Reading a nanobody interface with a CULT domain

The surface covered by the binder is a patch of strands and loops on a CULT domain-containing protein from Emiliania huxleyi, mixing aromatic, sulfur-containing and polar side chains. The binder is a nanobody. All structures and outcomes here come from computation, and none from experiment.

Target sequence: LVCAQCGSPISTAEELCTERVDTFARAVYAYELDVLDEEAWCYSATNPSDTRFDVARFRLPADAARACRLRFEGVPTAEHSWFPPFLWSMACCERCRSHLGWAFHREGASTPEFVGLILTHL

Starting nanobody: QVQLVETGGGLVQPGGSLKLSCAASGSLFRFLTLGWYRQAPGKQRELVATMTSGGRTNSEDSVKGRFTISRDNAKNTVYLQMNSLKPEDTAVYYCNALLHRGPGLIYWGQGTQVTVSS

Backbone model:
């Protein structure tokens, strides 16, 4: 998958988290979808302004060169998190700064456990 | 997390001008819809002006043509230029920020007093 804005490579099937997350907020609806030729659990999340995002979860690449293609912005916060107990921050394309989704952090962790990427922005 | 700090309030004569500033902390500023609200004594807080992250503005009818909202993304600051001030504009003015690209976070400043009187 690539950034829809600039074409920068972001993720592959290797990073796709296909398993259903154990816990998610009431504003989130989980469903199965074929992503990168794999059936995966995806999430429709709605914020208080009625904006809807369709999100797939990805782990960070082990390869550092590929891992630096996302930029995380903002201090992670648990406020209104779609995947409690994770704290969230903005995830953007490093190359063009387009908003691609959110990084999800355990409290005190130096790196996110996973990113939720907006399917229509890839 | 975003913290908002308003400055620029004060006492001014009718017909005068003031420019309010609201400095925001953090790296999320470019994603925020920014706004100014005001609350006069004994009244409900009311919207004055907003600006989306894309720069689209909206203003309350009673201030159109007199008040202008603007932003400087390099300084993480939103402004309210207030011209032709009237006694009816006397209020505490609050900066507001909303993050639409996420769980819908809402941030408020502490407010700055504007008093328009002879």
């Amino acid at each position: 998958l690539v950034c829809a804005q600039c074409g920068s490579p972001i993720s592959t099937a290797e990073e796709l988290c296909t398993e259903r997350v154990d816990t998610f907020a009431r504003a989130v609806y989980a469903y199965e979808l074929d992503v990168l030729d794999e059936e995966a659990w995806c999430y429709s999340a709605t914020n208080p302004s009625d904006t809807r995002f369709d999100v797939a979860r990805f782990r960070l690449p082990a390869d550092a060169a590929r891992a630096c293609r996302l930029r995380f912005e903002g201090v992670p916060t648990a406020e209104h998190s779609w995947f409690p107990p994770f704290l969230w921050s903005m995830a953007c394309c490093e190359r063009c700064r387009s908003h691609l989704g959110w990084a999800f952090h355990r409290e005190g962790a130096s790196t996110p456990e996973f990113v939720g990427l907006i399917l229509t922005h890839l | 997390q975003v913290q908002l700090v308003e400055t620029g309030g004060g006492l001014v004569q009718p017909g005068g001008s003031l420019k309010l500033s609201c400095a925001a902390s953090g790296s999320l500023f470019r994603f925020l819809t920014l706004g100014w609200y005001r609350q006069a004594p004994g009244k409900q807080r009311e919207l004055v002006a907003t600006m989306t992250s894309g720069g689209r503005t909206n203003s309350e009818d009673s201030v159109k043509g007199r008040f202008t909202i603007s932003r400087d993304n390099a300084k993480n600051t939103v402004y309210l230029q207030m011209n032709s001030l009237k006694p009816e504009d006397t209020a505490v003015y609050y900066c507001n920020a909303l993050l639409h690209r996420g769980p819908g976070l809402i941030y408020w400043g502490q407010g700055t007093q504007v008093t328009v009187s002879s």

Residues are numbered sequentially along each chain, not by an antibody scheme. Substitutions are always in the binder, and each design is compared with the template, the best design so far. The first template is the starting nanobody, whose placement on the target is uncertain, so its contacts cannot be assigned.

1. R101S and P103S put serines in place of a charged side chain and a rigid ring in CDR3. Is the target expected to gain a stronger partner? Prediction: no, a weaker one. The placement stays uncertain, leaving no contacts to explain the loss.

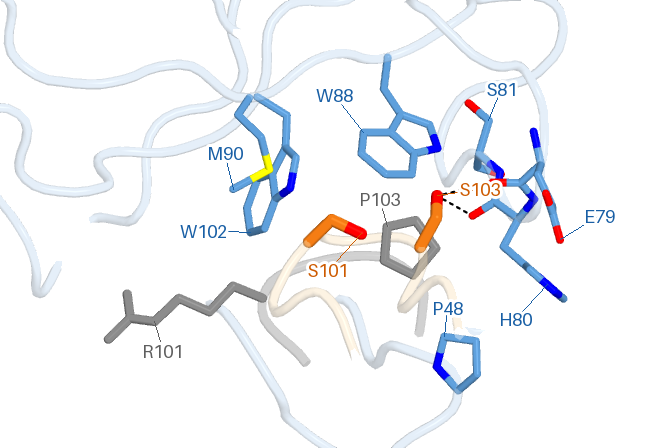
R101S and P103S near target H80, W88 and W102, with old side chains gray, new ones orange and target residues blue. Each close-up shows one of several predicted models, with close polar atoms joined by dashes; the text follows the consensus of the predictions, so the two can differ.

2. L98I adds branching near the CDR3 backbone, and G102F replaces a glycine with an aromatic residue. Is this design worth synthesizing for tighter binding? Prediction: no, it probably binds worse. Without a reliable model of the complex, neither substitution can be singled out.

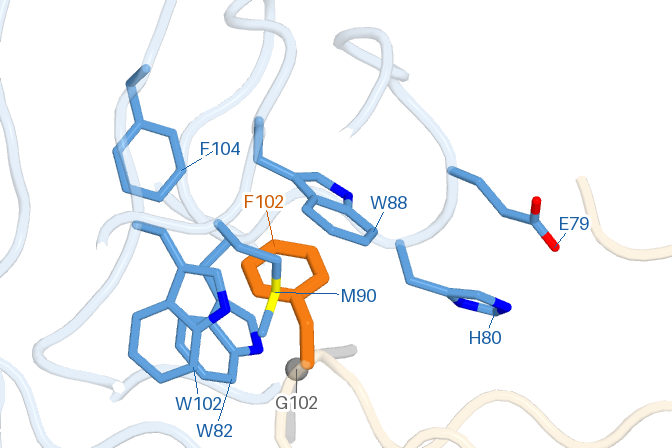
G102F near target W82, W88 and W102.

3. L99I swaps a CDR3 leucine for its isomer. Is predicted binding lower or higher? Prediction: lower. No dependable placement emerges, but since size and hydrophobicity are preserved, side-chain shape may matter here.

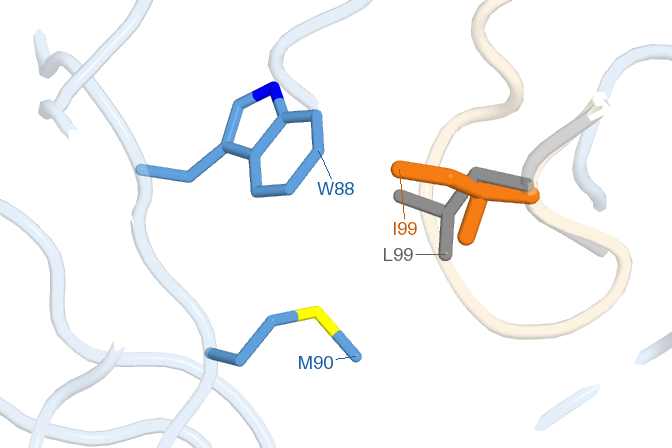
L99I near target W88 and M90.

4. H100D replaces a CDR3 histidine with a short acid. Which is predicted to bind more strongly, design or template? Prediction: the design appears stronger. The nanobody now takes a defined position, with a backbone hydrogen bond from its D100 to target N47. Aspartate may favor a loop shape that presents this backbone. H100D enters the template.

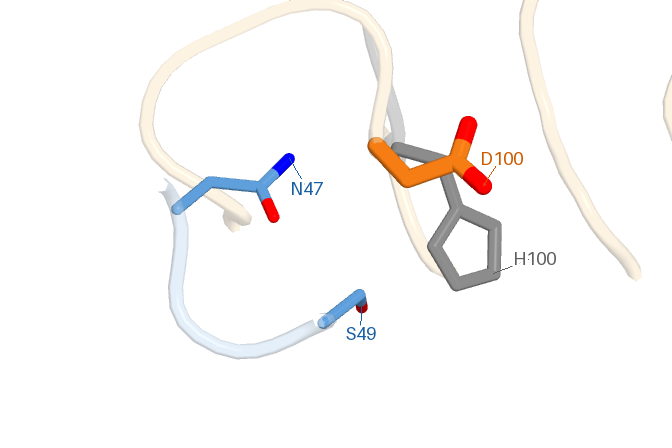
H100D beside target N47 and S49.

5. R101V and P103Y change two CDR3 contacts. Binder R101 packs against and hydrogen-bonds to target H99, and makes a backbone hydrogen bond to target W102. Binder P103 rests on target H80 and W88. Does the model give the target a stronger partner? Prediction: no, a weaker one. The placement becomes uncertain. Valine's branching or tyrosine's bulk could disturb the loop.

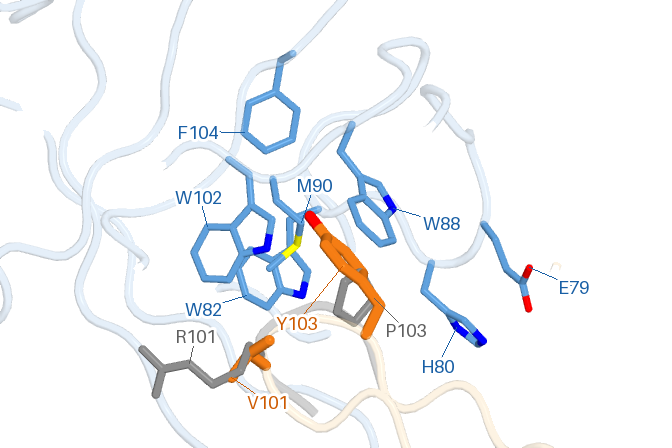
P103Y and R101V near target H80, W88 and W102.

6. P103G alone removes the ring that lies against target H80 and W88. Would tighter binding be a reason to make it? Prediction: no, it probably binds worse. The complex is no longer well defined. Proline likely supplies both a compact packing surface and backbone stiffness, and glycine offers neither.

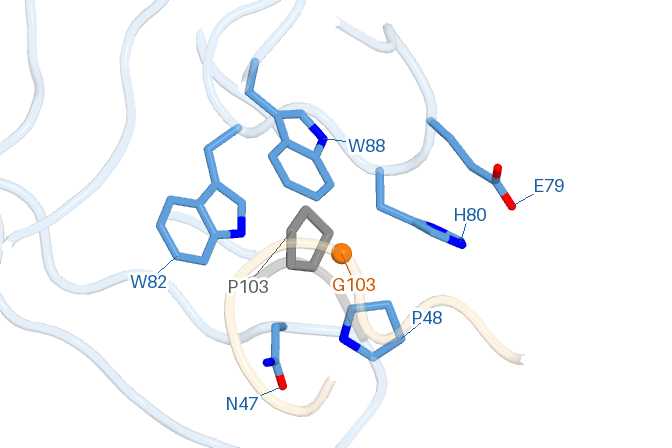
P103G near target H80, W82 and W88.

7. R30G and L105F span CDR1 and CDR3. Binder R30 forms a salt bridge with target E73 and a hydrogen bond to the backbone of target R97, while binder L105 packs against target E79, H80 and W88. Does modelled binding fall or rise? Prediction: it falls steeply. No reliable placement remains. Glycine cannot make arginine's bonds, though the bulkier phenylalanine may also contribute.

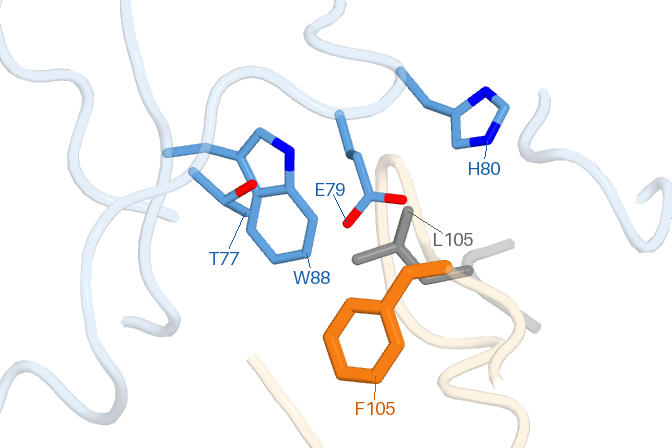
L105F near target E79, H80 and W88.

8. R101K and G102D alter CDR3 neighbors. Binder R101 engages target H99 and W102, and binder G102 makes a backbone hydrogen bond to target N47. How do design and template rank in predicted binding? Prediction: the template binds far more strongly. The design has no settled position. Lysine keeps the positive charge, so suspicion falls on its different geometry or on adding a side chain at binder position 102.

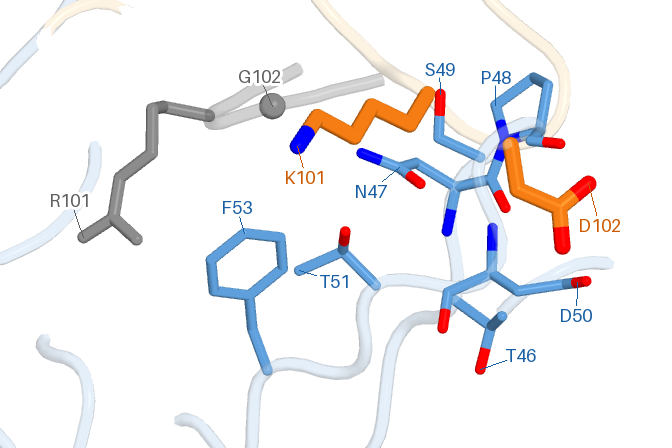
R101K and G102D, overlaid on the earlier design's pose, near target N47, S49 and F53.

9. F31I changes a CDR1 ring that packs against target E73, M90 and C92, and P103R changes the proline on target H80 and W88. Is a stronger partner expected? Prediction: no, a much weaker one. The model cannot place it reliably. Losing the flat aromatic surface, the proline or both could be responsible.

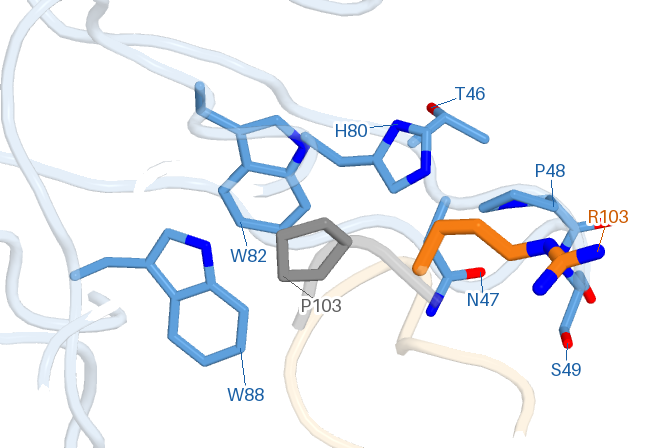
P103R, overlaid on the earlier design's pose, near target H80, W82 and W88.

10. S27T and L28I are conservative CDR1 substitutions. Binder S27 only grazes target E73 and G74, and binder L28 packs against G74. Is the pair worth synthesizing for tighter binding? Prediction: probably not, as binding looks unchanged. Binder T27 hydrogen-bonds to the G74 backbone, I28 just brushes target E73, G74 and M90, and P103 gains packing on target W82. Gains and looser packing may cancel, and the template stays.

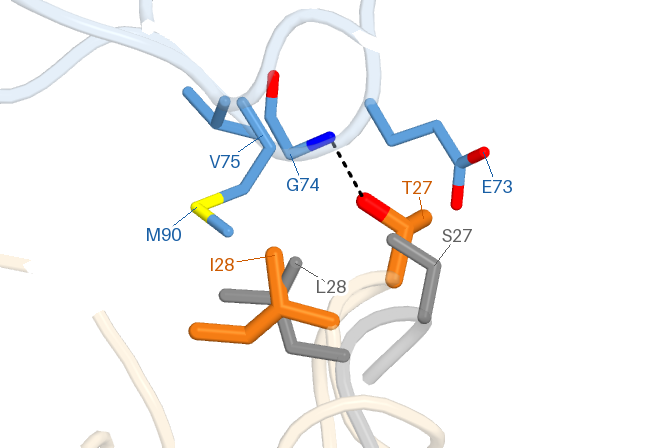
L28I and S27T beside target E73, G74 and M90.

11. L28A and R30S shorten the CDR1 leucine on target G74 and the arginine bonded to target E73 and R97. Is computed binding lower or higher? Prediction: much lower. The placement turns uncertain. As in design 7, the salt bridge cannot form, although reduced packing at binder position 28 may add to the loss.

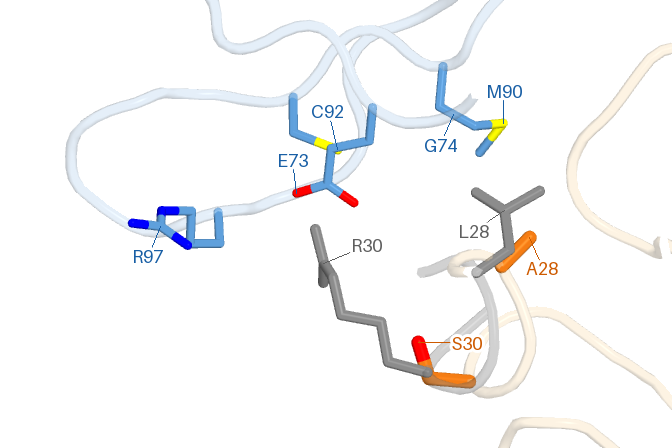
R30S and L28A near target E73, G74 and R97.

12. P103V and L105Y replace two CDR3 residues that both touch target H80 and W88. Which does the model favor, design or template? Prediction: the template binds far more strongly. No dependable complex results. Valine is hydrophobic but lacks proline's backbone constraint, and tyrosine may crowd this shared surface.

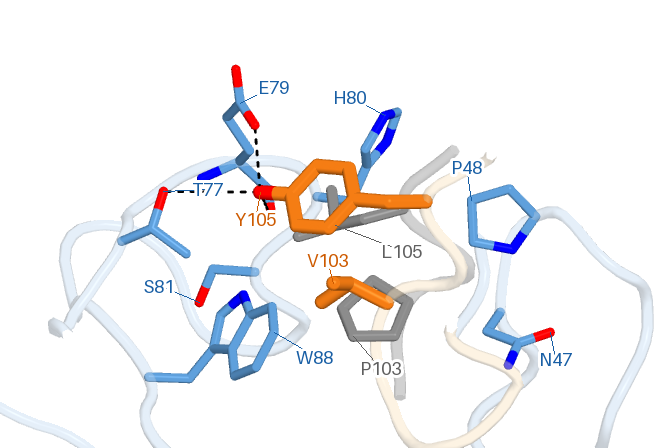
P103V and L105Y near target E79, H80 and W88.

13. G102S and P103N put small polar residues where the binder makes a backbone hydrogen bond to target N47 and packs on target H80 and W88. Should the target expect a stronger partner? Prediction: no, a weaker one. The position is again uncertain. The glycine-proline pair may set a turn that other residues reproduce poorly.

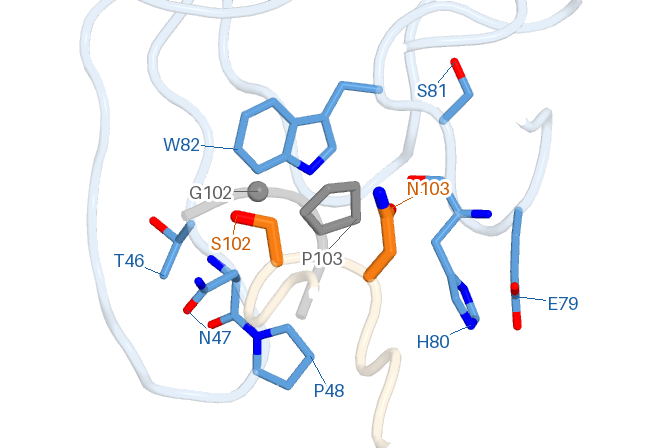
P103N and G102S, overlaid on the earlier design's pose, near target N47, H80 and W82.

14. R30D alone reverses the charge of the CDR1 residue bonded to target E73 and the R97 backbone. Is it worth making for tighter binding? Prediction: no, it probably binds far worse. The defined placement is lost. Aspartate would repel E73 and lacks arginine's reach, and the missing arginine bonds could also explain designs 7 and 11.

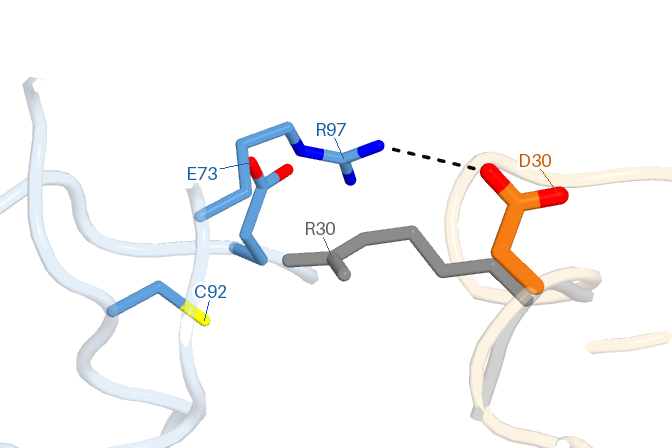
R30D near target E73, C92 and R97.

15. F31W enlarges the CDR1 ring on target E73, M90 and C92, while R101Q neutralizes the CDR3 residue contacting target H99 and W102. Does predicted binding go down or up? Prediction: up. Binder W31 keeps that packing, reaches target H99 and hydrogen-bonds to E73. Binder Q101 loses the hydrogen bond to H99 but retains its packing there and the backbone bond to W102. Binder L99 and P103 gain packing on target M90 and W82, respectively. Tryptophan's broad ring and NH plausibly help, but neither substitution is tested alone. Both enter the template.

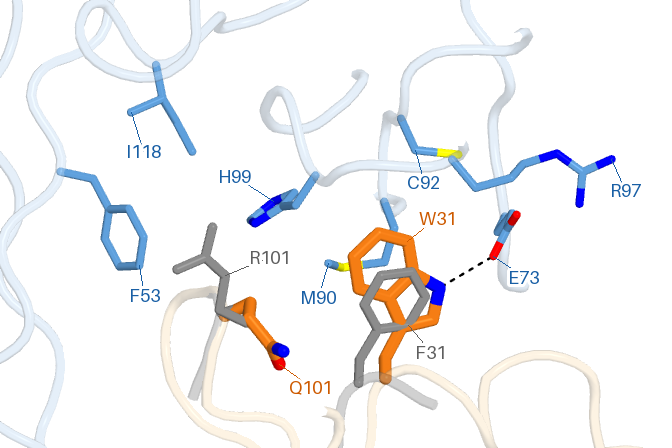
F31W and R101Q beside target E73, M90, C92 and H99.

16. G104R and I106E add opposite charges to CDR3. Binder G104 only skims target P48 and H80, and binder I106 has no persistent target contact. Which ranks higher in predicted binding, design or template? Prediction: the design appears stronger. Binder R104 packs against P48, while E106 still makes no lasting contact. Arginine's long side chain may supply useful surface, though an indirect effect of the glutamate is possible. Both are carried forward.

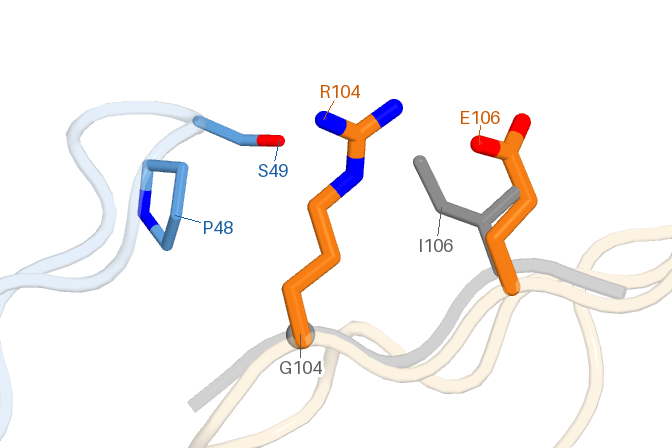
G104R and I106E with target P48 and S49.

17. S27H replaces a CDR1 serine that, in the current template, hydrogen-bonds to the backbone of target G74. Is a stronger partner predicted? Prediction: no, an equivalent one. Binder H27 makes no lasting contact, which suggests that the serine's bond contributes little. The template stays.

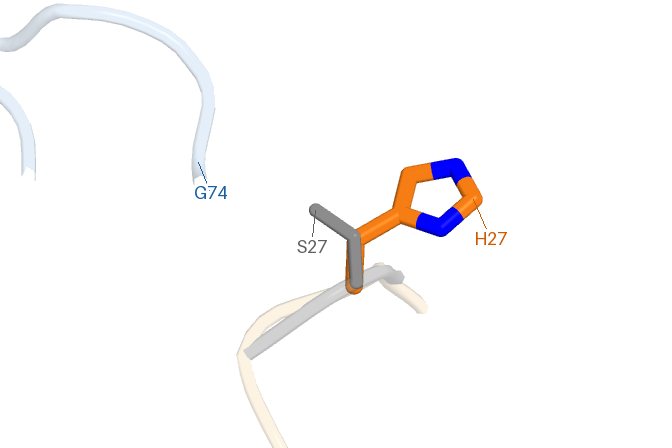
S27H near target G74.

The best overall is design 16, carrying F31W, H100D, R101Q, G104R and I106E. It is predicted to bind far better than the starting nanobody, with moderate confidence in the modelled interface.

Final nanobody: QVQLVETGGGLVQPGGSLKLSCAASGSLFRWLTLGWYRQAPGKQRELVATMTSGGRTNSEDSVKGRFTISRDNAKNTVYLQMNSLKPEDTAVYYCNALLDQGPRLEYWGQGTQVTVSS

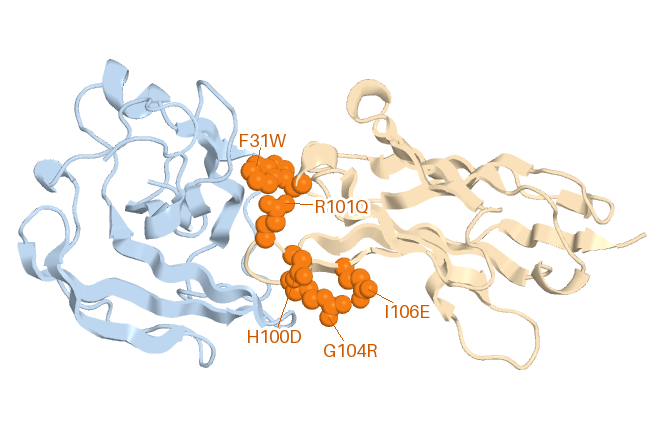
The whole final complex, with the target pale blue, the binder pale orange and side chains that differ from the start as orange spheres.

In CDR1, the predictions favor arginine at position 30, bonding to target E73 and the R97 backbone, and a large aromatic at 31 against target E73, M90, C92 and H99. Positions 27 and 28 appear more tolerant of modest changes.

In CDR3, they favor leucine at 99 on target W88 and M90, and aspartate at 100, which in the final model hydrogen-bonds to target N47 and S49. Binder Q101 and G102 make backbone hydrogen bonds to target W102 and N47, respectively, and position 101 need not be charged. Proline at 103 suits target H80, W82 and W88, flanked by binder R104 on target P48 and binder L105 on target E79 and W88.

The clearest things to avoid, according to the predictions, are an acid at binder position 30, loss of the proline at 103 and isoleucine at 99. Side chains at 102 and aromatics at 105 also look unfavorable, but they appear only alongside other substitutions.